# Substitutions in a minibinder against molybdopterin synthase

A tryptophan on a β-strand, with tyrosines nearby, marks this site on the molybdopterin synthase catalytic subunit from Campylobacterales.

Target sequence: MLKIIQGALDTRELLKAYQEEACAKNFGAFCVFVGIVRKEDNIQGLSFDIYEALLKTWFEKWHHKAKDLGVVLKMAHSLGDVLIGQSSFLCVSMGKNRKNALELYENFIEDFKHNAPIWKYDLIHNKRIYAKERSHPLKGSGLLA

Starting design, 78 residues: MNLKDFEINIRFSEKDGIETGIIDLKDLKTGNSVRVTIKVNEKTGETTPKWESNQDVKFTDDRVLLLTKLTKAVMMLL

Predicted structure:
Amino acid sequence: MLKIIQGALDTRELLKAYQEEACAKNFGAFCVFVGIVRKEDNIQGLSFDIYEALLKTWFEKWHHKAKDLGVVLKMAHSLGDVLIGQSSFLCVSMGKNRKNALELYENFIEDFKHNAPIWKYDLIHNKRIYAKERSHPLKGSGLLA
Amino acid sequence: MNLKDFEINIRFSEKDGIETGIIDLKDLKTGNSVRVTIKVNEKTGETTPKWESNQDVKFTDDRVLLLTKLTKAVMMLL
């Protein structure tokens, strides 16, 4: 399940809910990745735009791929402003065992970083400036590939 | 992905210190379209996107990928 949350994530609350689901499904493995906004340059934090329909479609591709392998993927991402020290991204890969939970984990995070339809801005003096240097290059070399 | 299934228009303009990029993407098989308008204040760098669709429909994987790439490219150019 994908969650889009205004502002910073409450990662403790999210992880508690996700672990309860893993336990209810009798899963033995639970992999977590948390994105934290670091202090860099003169920024106050980061800000994010999400076109919800695009992100849902992108995530459903991964969700179905995981399901075919007996893996449950969970993702939460911030919309709007997230200050230094707060978290903007959380994902969980859970499954029967370590091999299952890890199988898609790295590839999912890499696809998130490069291809997820999430636009990231530096927050400077309460203005959002597209984060050209923090945004990953387009994979596949061409604009249309 | 078959690019011939899509009509893509990208245009740029400037007025009163605001640079604007507009992306129109039409799926020729379905008639579904989306417009992305990106405005950048030349003085401050402040960037504001807006997405508009002609209907409330599911995107295909190809449309998601294409629109994501196009929007990122335009934001990098402005």

The binder's fourth strand makes a backbone hydrogen bond with target Arg128 and runs past target Tyr121 and Trp119. Its helix lies across target Leu54, Pro117, Trp119 and Tyr130. All structures and effects described here come from computational prediction of the interface, not from measurement.

## Glutamine in place of Pro49

With glutamine in place of Pro49 on the binder's fourth strand, the mutant ranks higher than the start. Proline touches target Asp49 and Tyr121; glutamine stays against Asp49, reaches Trp119 and hydrogen-bonds to Tyr121. Removing proline also restores a backbone NH, which may suit the strand. The substitution is carried forward.

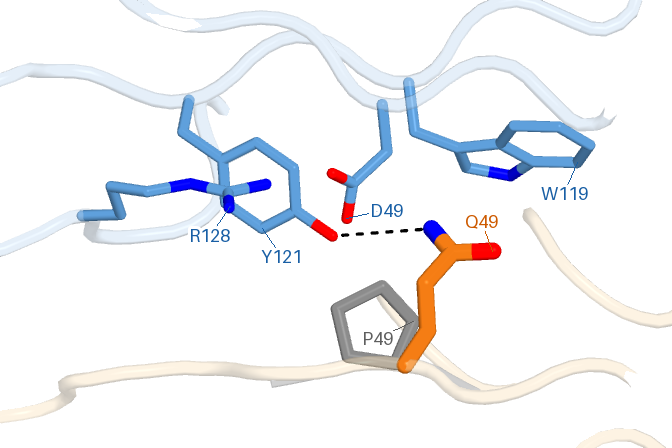
Glutamine (orange) in place of binder Pro49 (gray), with target Asp49, Trp119, Tyr121 and Arg128 in blue. Only one of the repeated predictions is pictured each time, with dashes for its possible hydrogen bonds; some don't hold up in repeat predictions, and the text doesn't count them.

## Glutamate in place of Thr47

Glutamate in place of binder Thr47 is predicted to bind far worse than the best design so far. This strand threonine rests against target Tyr121 and pairs with the backbone of Arg128. The mutant cannot be placed reliably, so any explanation is tentative, but losing a β-branched, strand-favoring residue could loosen that pairing.

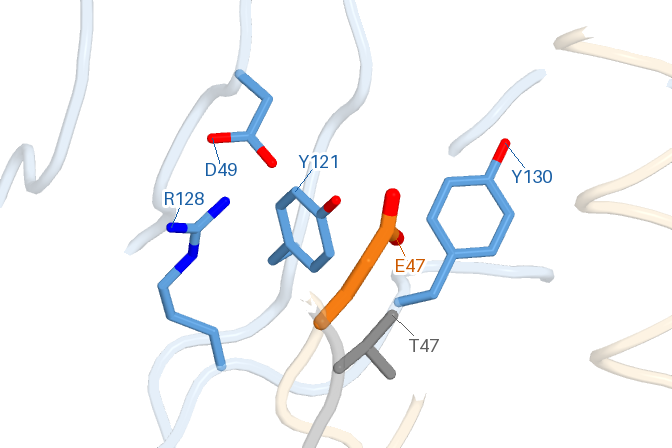
Glutamate in place of binder Thr47, overlaid on the earlier pose, near target Tyr121 and Arg128.

## Isoleucine in place of Glu46

The mutant with isoleucine in place of binder Glu46 ranks far lower. Either strand residue touches target Lys127, but isoleucine offers it no opposite charge, and binder Thr44 loses its contact with that lysine. This edge of the site seems to prefer an acidic partner.

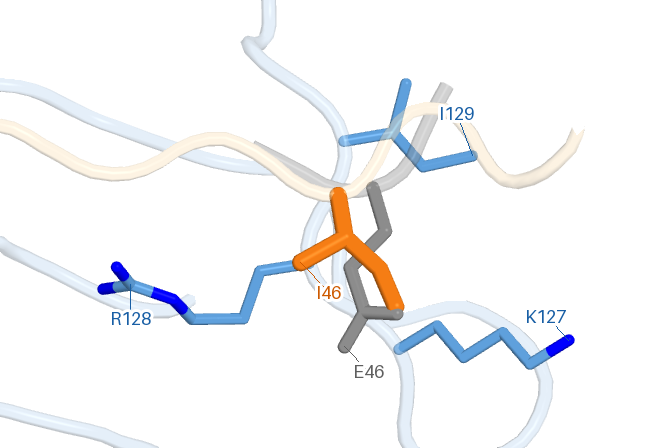
Isoleucine in place of binder Glu46, beside target Lys127, Arg128 and Ile129.

## Leucine in place of Gln49

Leucine in place of binder Gln49 leaves the ranking about level. It still meets target Trp119 but gives up target Asp49 and the hydrogen bond to Tyr121. That bond therefore looks dispensable, and the earlier gain may owe more to removing proline or reaching the tryptophan. Glutamine stays.

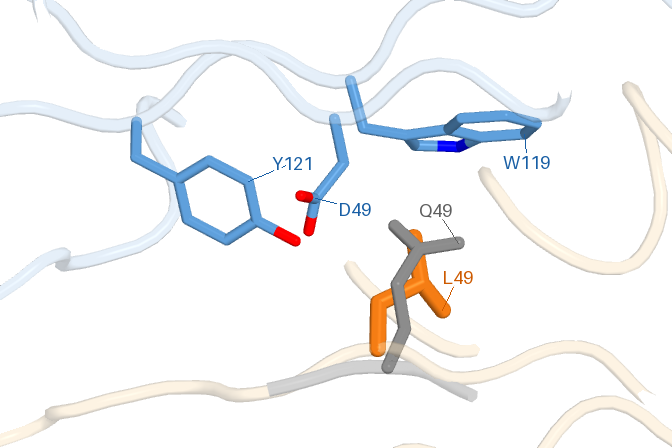
Leucine in place of binder Gln49, with target Asp49, Trp119 and Tyr121.

## Alanine in place of Val64, glutamine in place of Met76

A mutant with alanine in place of Val64 and glutamine in place of Met76, both in the helix, is expected to be a weaker binder. Alanine keeps target Thr57 but no longer reaches Leu54. Glutamine preserves the backbone hydrogen bond to target Lys132 while losing methionine's packing against that residue and Tyr130. Either loss of nonpolar contact could be responsible, and neither substitution is kept.

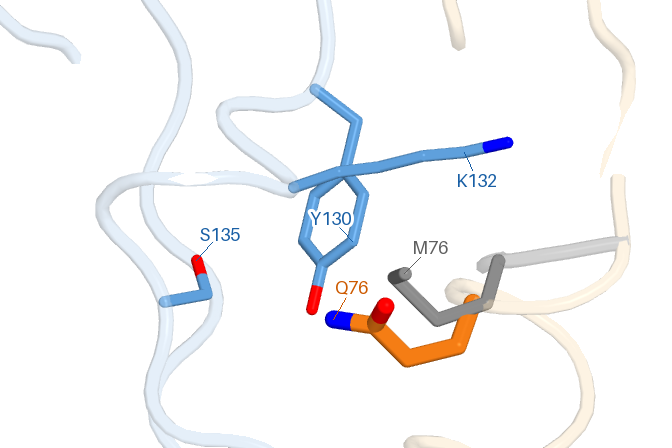
Glutamine in place of binder Met76, near target Tyr130, Lys132 and Ser135.

## Aspartate in place of Thr44, glutamate in place of Asp61

Together, aspartate in place of binder Thr44 and glutamate in place of Asp61 are predicted to improve binding. In the loop, threonine only touches target Lys127, whereas aspartate adds a salt bridge. In the helix, the longer glutamate settles against target Lys61, which aspartate only grazes. Both bring acids to lysines, though their contributions cannot be separated. This becomes the best design so far.

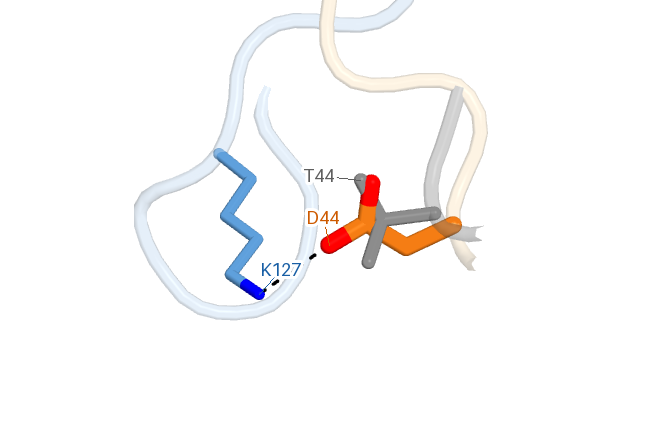
Aspartate in place of binder Thr44, beside target Lys127.

## Leucine in place of Met75

Predicted binding is essentially unchanged with leucine in place of binder Met75. From the helix, methionine meets target Trp119, Tyr121 and Tyr130. Leucine loses Tyr121 but apparently covers enough of this aromatic patch. The substitution is not adopted here.

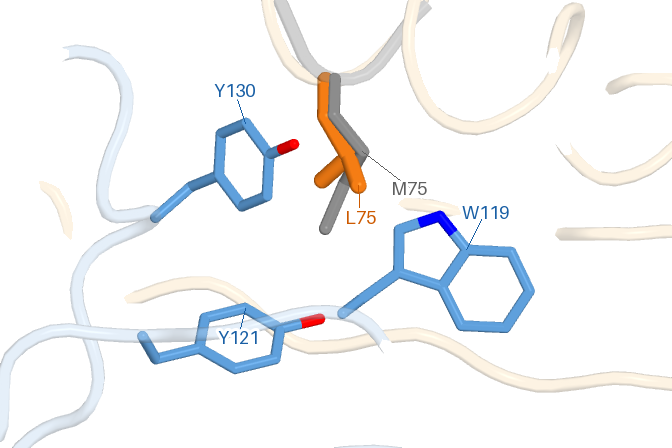
Leucine in place of binder Met75, with target Trp119, Tyr121 and Tyr130.

## Valine in place of Met75

Valine in place of binder Met75 ranks far lower. No dependable pose emerges to compare with methionine's aromatic contacts. Valine is shorter than methionine or leucine and less favorable in a helix, so it may fall short of the target's rings or unsettle the binder.

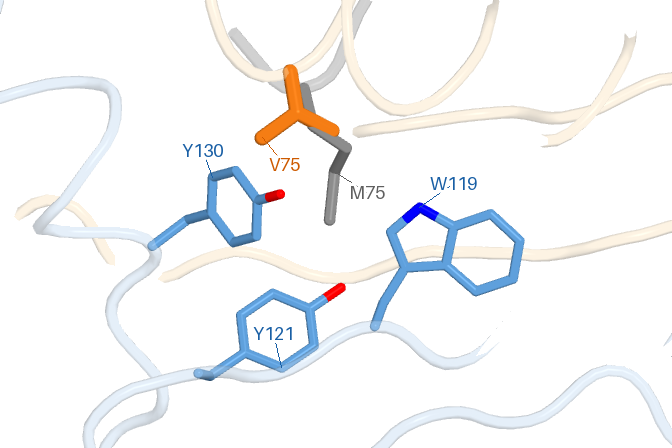
Valine in place of binder Met75, with target Trp119, Tyr121 and Tyr130.

## Aspartate in place of Glu46, glutamine in place of Thr71

With aspartate in place of Glu46 and glutamine in place of Thr71, the binder ranks about the same. Aspartate keeps a negative charge against target Lys127 and adds a hydrogen bond to the Arg128 backbone. Glutamine, in the helix, touches target Trp119 as threonine does. Both seem to preserve the existing roles, and the best design so far stands.

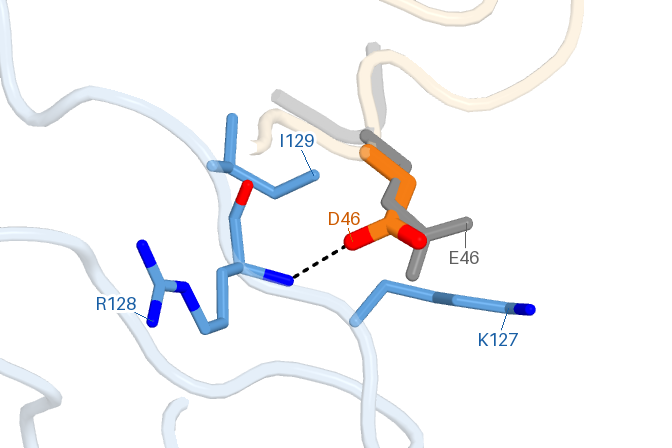
Aspartate in place of binder Glu46, near target Lys127, Arg128 and Ile129.

## Tyrosine, methionine, leucine and valine in place of Lys58, Leu67, Thr68 and Met76

A much weaker binder is expected with tyrosine in place of Lys58, methionine in place of Leu67, leucine in place of Thr68 and valine in place of Met76. The loop tyrosine gains contact with target Thr57, and the new leucine extends beyond target Pro117 to Asn115 and Leu138. However, methionine scarcely reaches target Leu54, valine loses target Tyr130, and binder Trp51 and Met75 both leave target Trp119. These losses plausibly outweigh the gains, but no single substitution can be blamed.

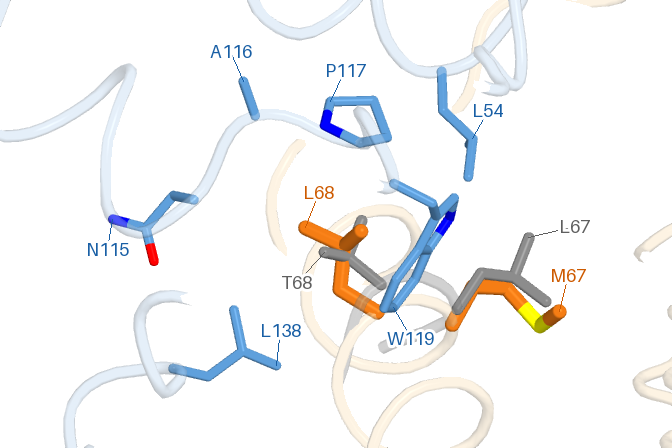
Leucine in place of binder Thr68 and methionine in place of Leu67, with target Leu54, Asn115, Pro117, Trp119 and Leu138.

## Aspartate, proline, phenylalanine and leucine in place of Glu46, Ser53, Arg63 and Met75

The binder ranks higher with aspartate in place of Glu46, proline in place of Ser53, phenylalanine in place of Arg63 and leucine in place of Met75. Aspartate again bonds to the target Arg128 backbone, and leucine holds target Trp119 and Tyr130. The strand proline, like serine, only skims target Tyr51, and helix position 63 has no consistent target contact before or after.

The aspartate and leucine appeared earlier in neutral mutants, so the gain may involve the other substitutions or the combination; the contacts do not settle it. All four are carried forward.

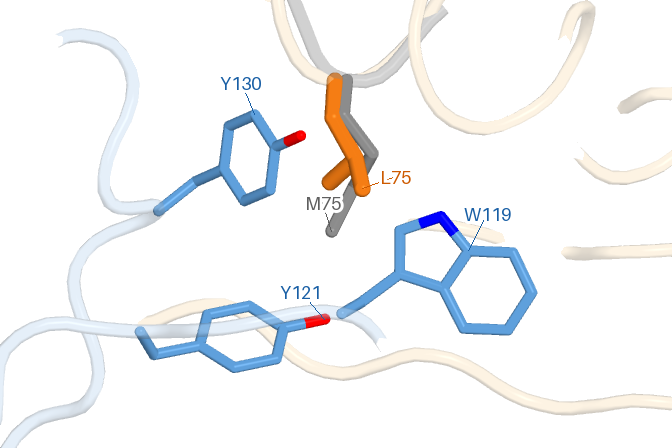
Leucine in place of binder Met75, beside target Trp119, Tyr121 and Tyr130.

## Isoleucine in place of Thr68

Isoleucine in place of binder Thr68 is predicted to bind far worse. This helix threonine sits against target Pro117 and Trp119; isoleucine leaves the tryptophan and meets the target loop from Asn115 to Pro117. Binder Phe59 also loses target Tyr51 and its backbone hydrogen bond to Thr57. The extra bulk may shift the helix, at a cost that new contacts elsewhere do not repay.

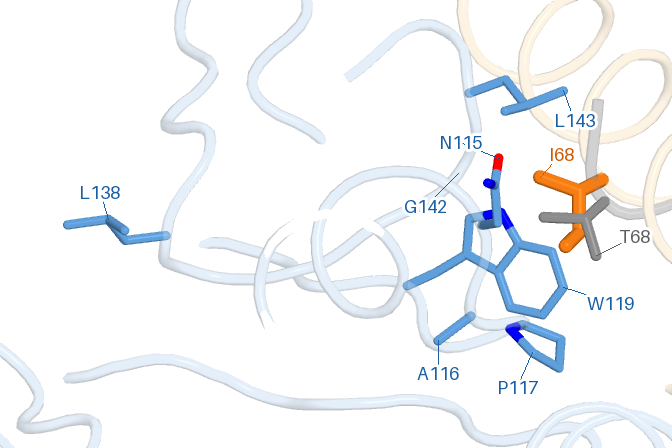
Isoleucine in place of binder Thr68, near target Asn115, Ala116, Pro117 and Trp119.

## Glutamate in place of Gln55

The ranking hardly moves with glutamate in place of binder Gln55. The loop glutamine has no lasting target contact, and glutamate merely brushes target Tyr51 and Ala53. A salt bridge appears between binder Asp56 and target Lys56 without evident benefit, and glutamine is retained.

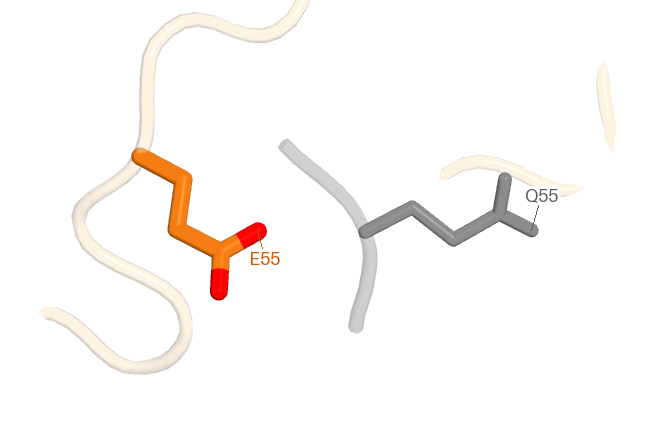
Glutamate in place of binder Gln55, with the old binder overlaid on the new pose and no target residue near enough to draw.

## Threonine in place of Glu42, glutamine in place of Thr71

Threonine in place of Glu42, with glutamine in place of Thr71, gives a binder of similar expected strength. Loop position 42 makes no stable target contact in either form, and glutamine again maintains the contact with target Trp119. Gains and losses elsewhere appear to balance. Neither substitution is taken up.

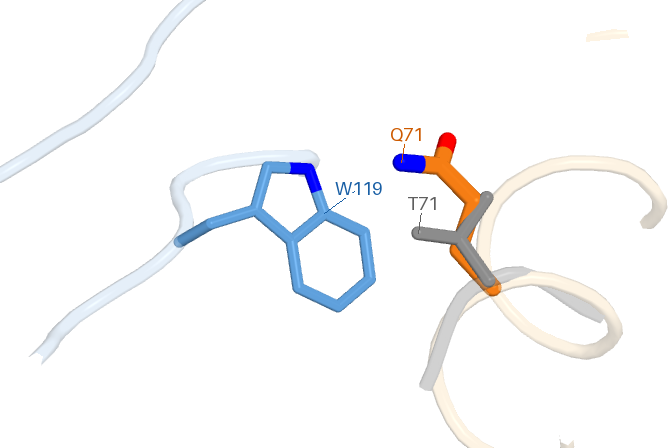
Glutamine in place of binder Thr71, beside target Trp119.

## Lysine in place of Gln49

With lysine in place of binder Gln49, the mutant ranks lower. Lysine lies against target Asp49 and Tyr51, abandoning Trp119 and the hydrogen bond to Tyr121, and binder Trp51 also loses target Trp119. Since leucine dropped the same bond without penalty, uncovering the tryptophan is the likelier cause, despite the nearby opposite charge.

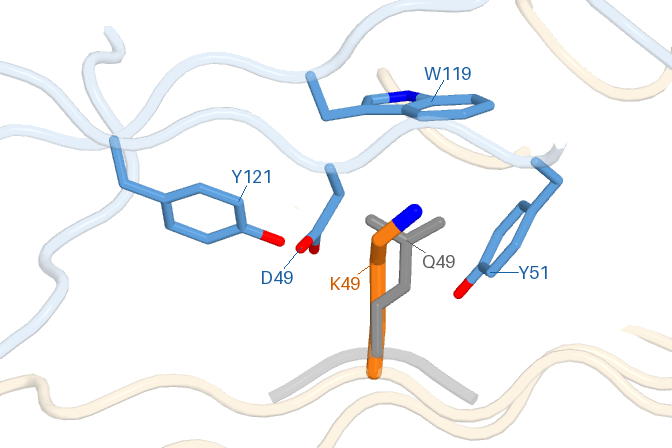
Lysine in place of binder Gln49, with target Asp49, Tyr51, Trp119 and Tyr121.

## Proline in place of Gly45, threonine in place of Lys69

A mutant with proline in place of Gly45 and threonine in place of Lys69 is predicted to bind about equally well. On the binder's strand, proline turns a glancing contact with target Ile129 into a closer one. On the helix, threonine meets target Leu138 as lysine does, suggesting that the charge is unnecessary. The pair is not carried forward.

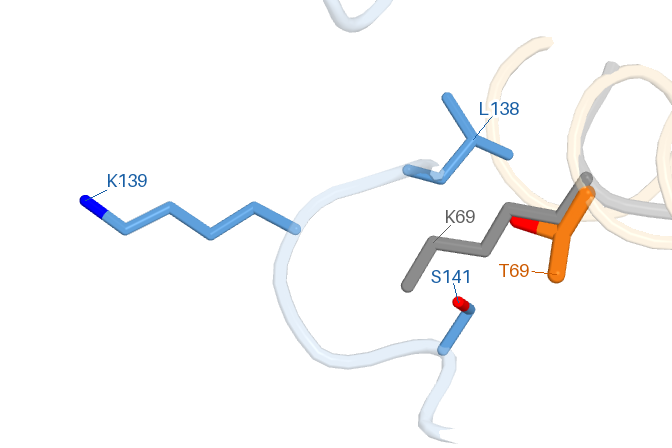
Threonine in place of binder Lys69, near target Leu138, Lys139 and Ser141.

## The final design

The best design overall ranks far higher than the start and has a confidently predicted interface. Its substituted residues are Asp44, Asp46, Gln49, Pro53, Glu61, Phe63 and Leu75.

Final sequence: MNLKDFEINIRFSEKDGIETGIIDLKDLKTGNSVRVTIKVNEKDGDTTQKWEPNQDVKFTEDFVLLLTKLTKAVLMLL

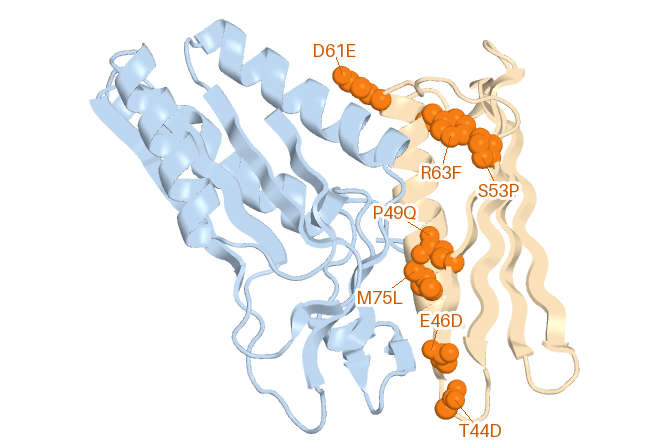
The final complex, with the target pale blue, the binder pale orange and side chains that differ from the start as orange spheres.

## What this target wants from a binder

The predictions favor surrounding target Trp119, here with binder Gln49 and Trp51 from the strand and Thr68, Thr71 and Leu75 from the helix. Binder position 49 suits uncharged glutamine or leucine, position 68 favors compact threonine, and position 71 accepts threonine or glutamine. Position 75 appears to need the nonpolar reach of leucine or methionine.

At the strand edge, they favor binder Thr47 paired with target Arg128, and acids at binder positions 44 and 46 beside target Lys127. Binder Phe59, Val64 and Leu67 cover target Leu54, while binder Met76 covers target Tyr130. These nonpolar contacts look worth keeping, although none is tested alone.

The predictions disfavor isoleucine at binder position 46 or 68, glutamate at 47, proline or lysine at 49 and valine at 75. More broadly, they discourage gaining contacts elsewhere at the price of uncovering target Trp119.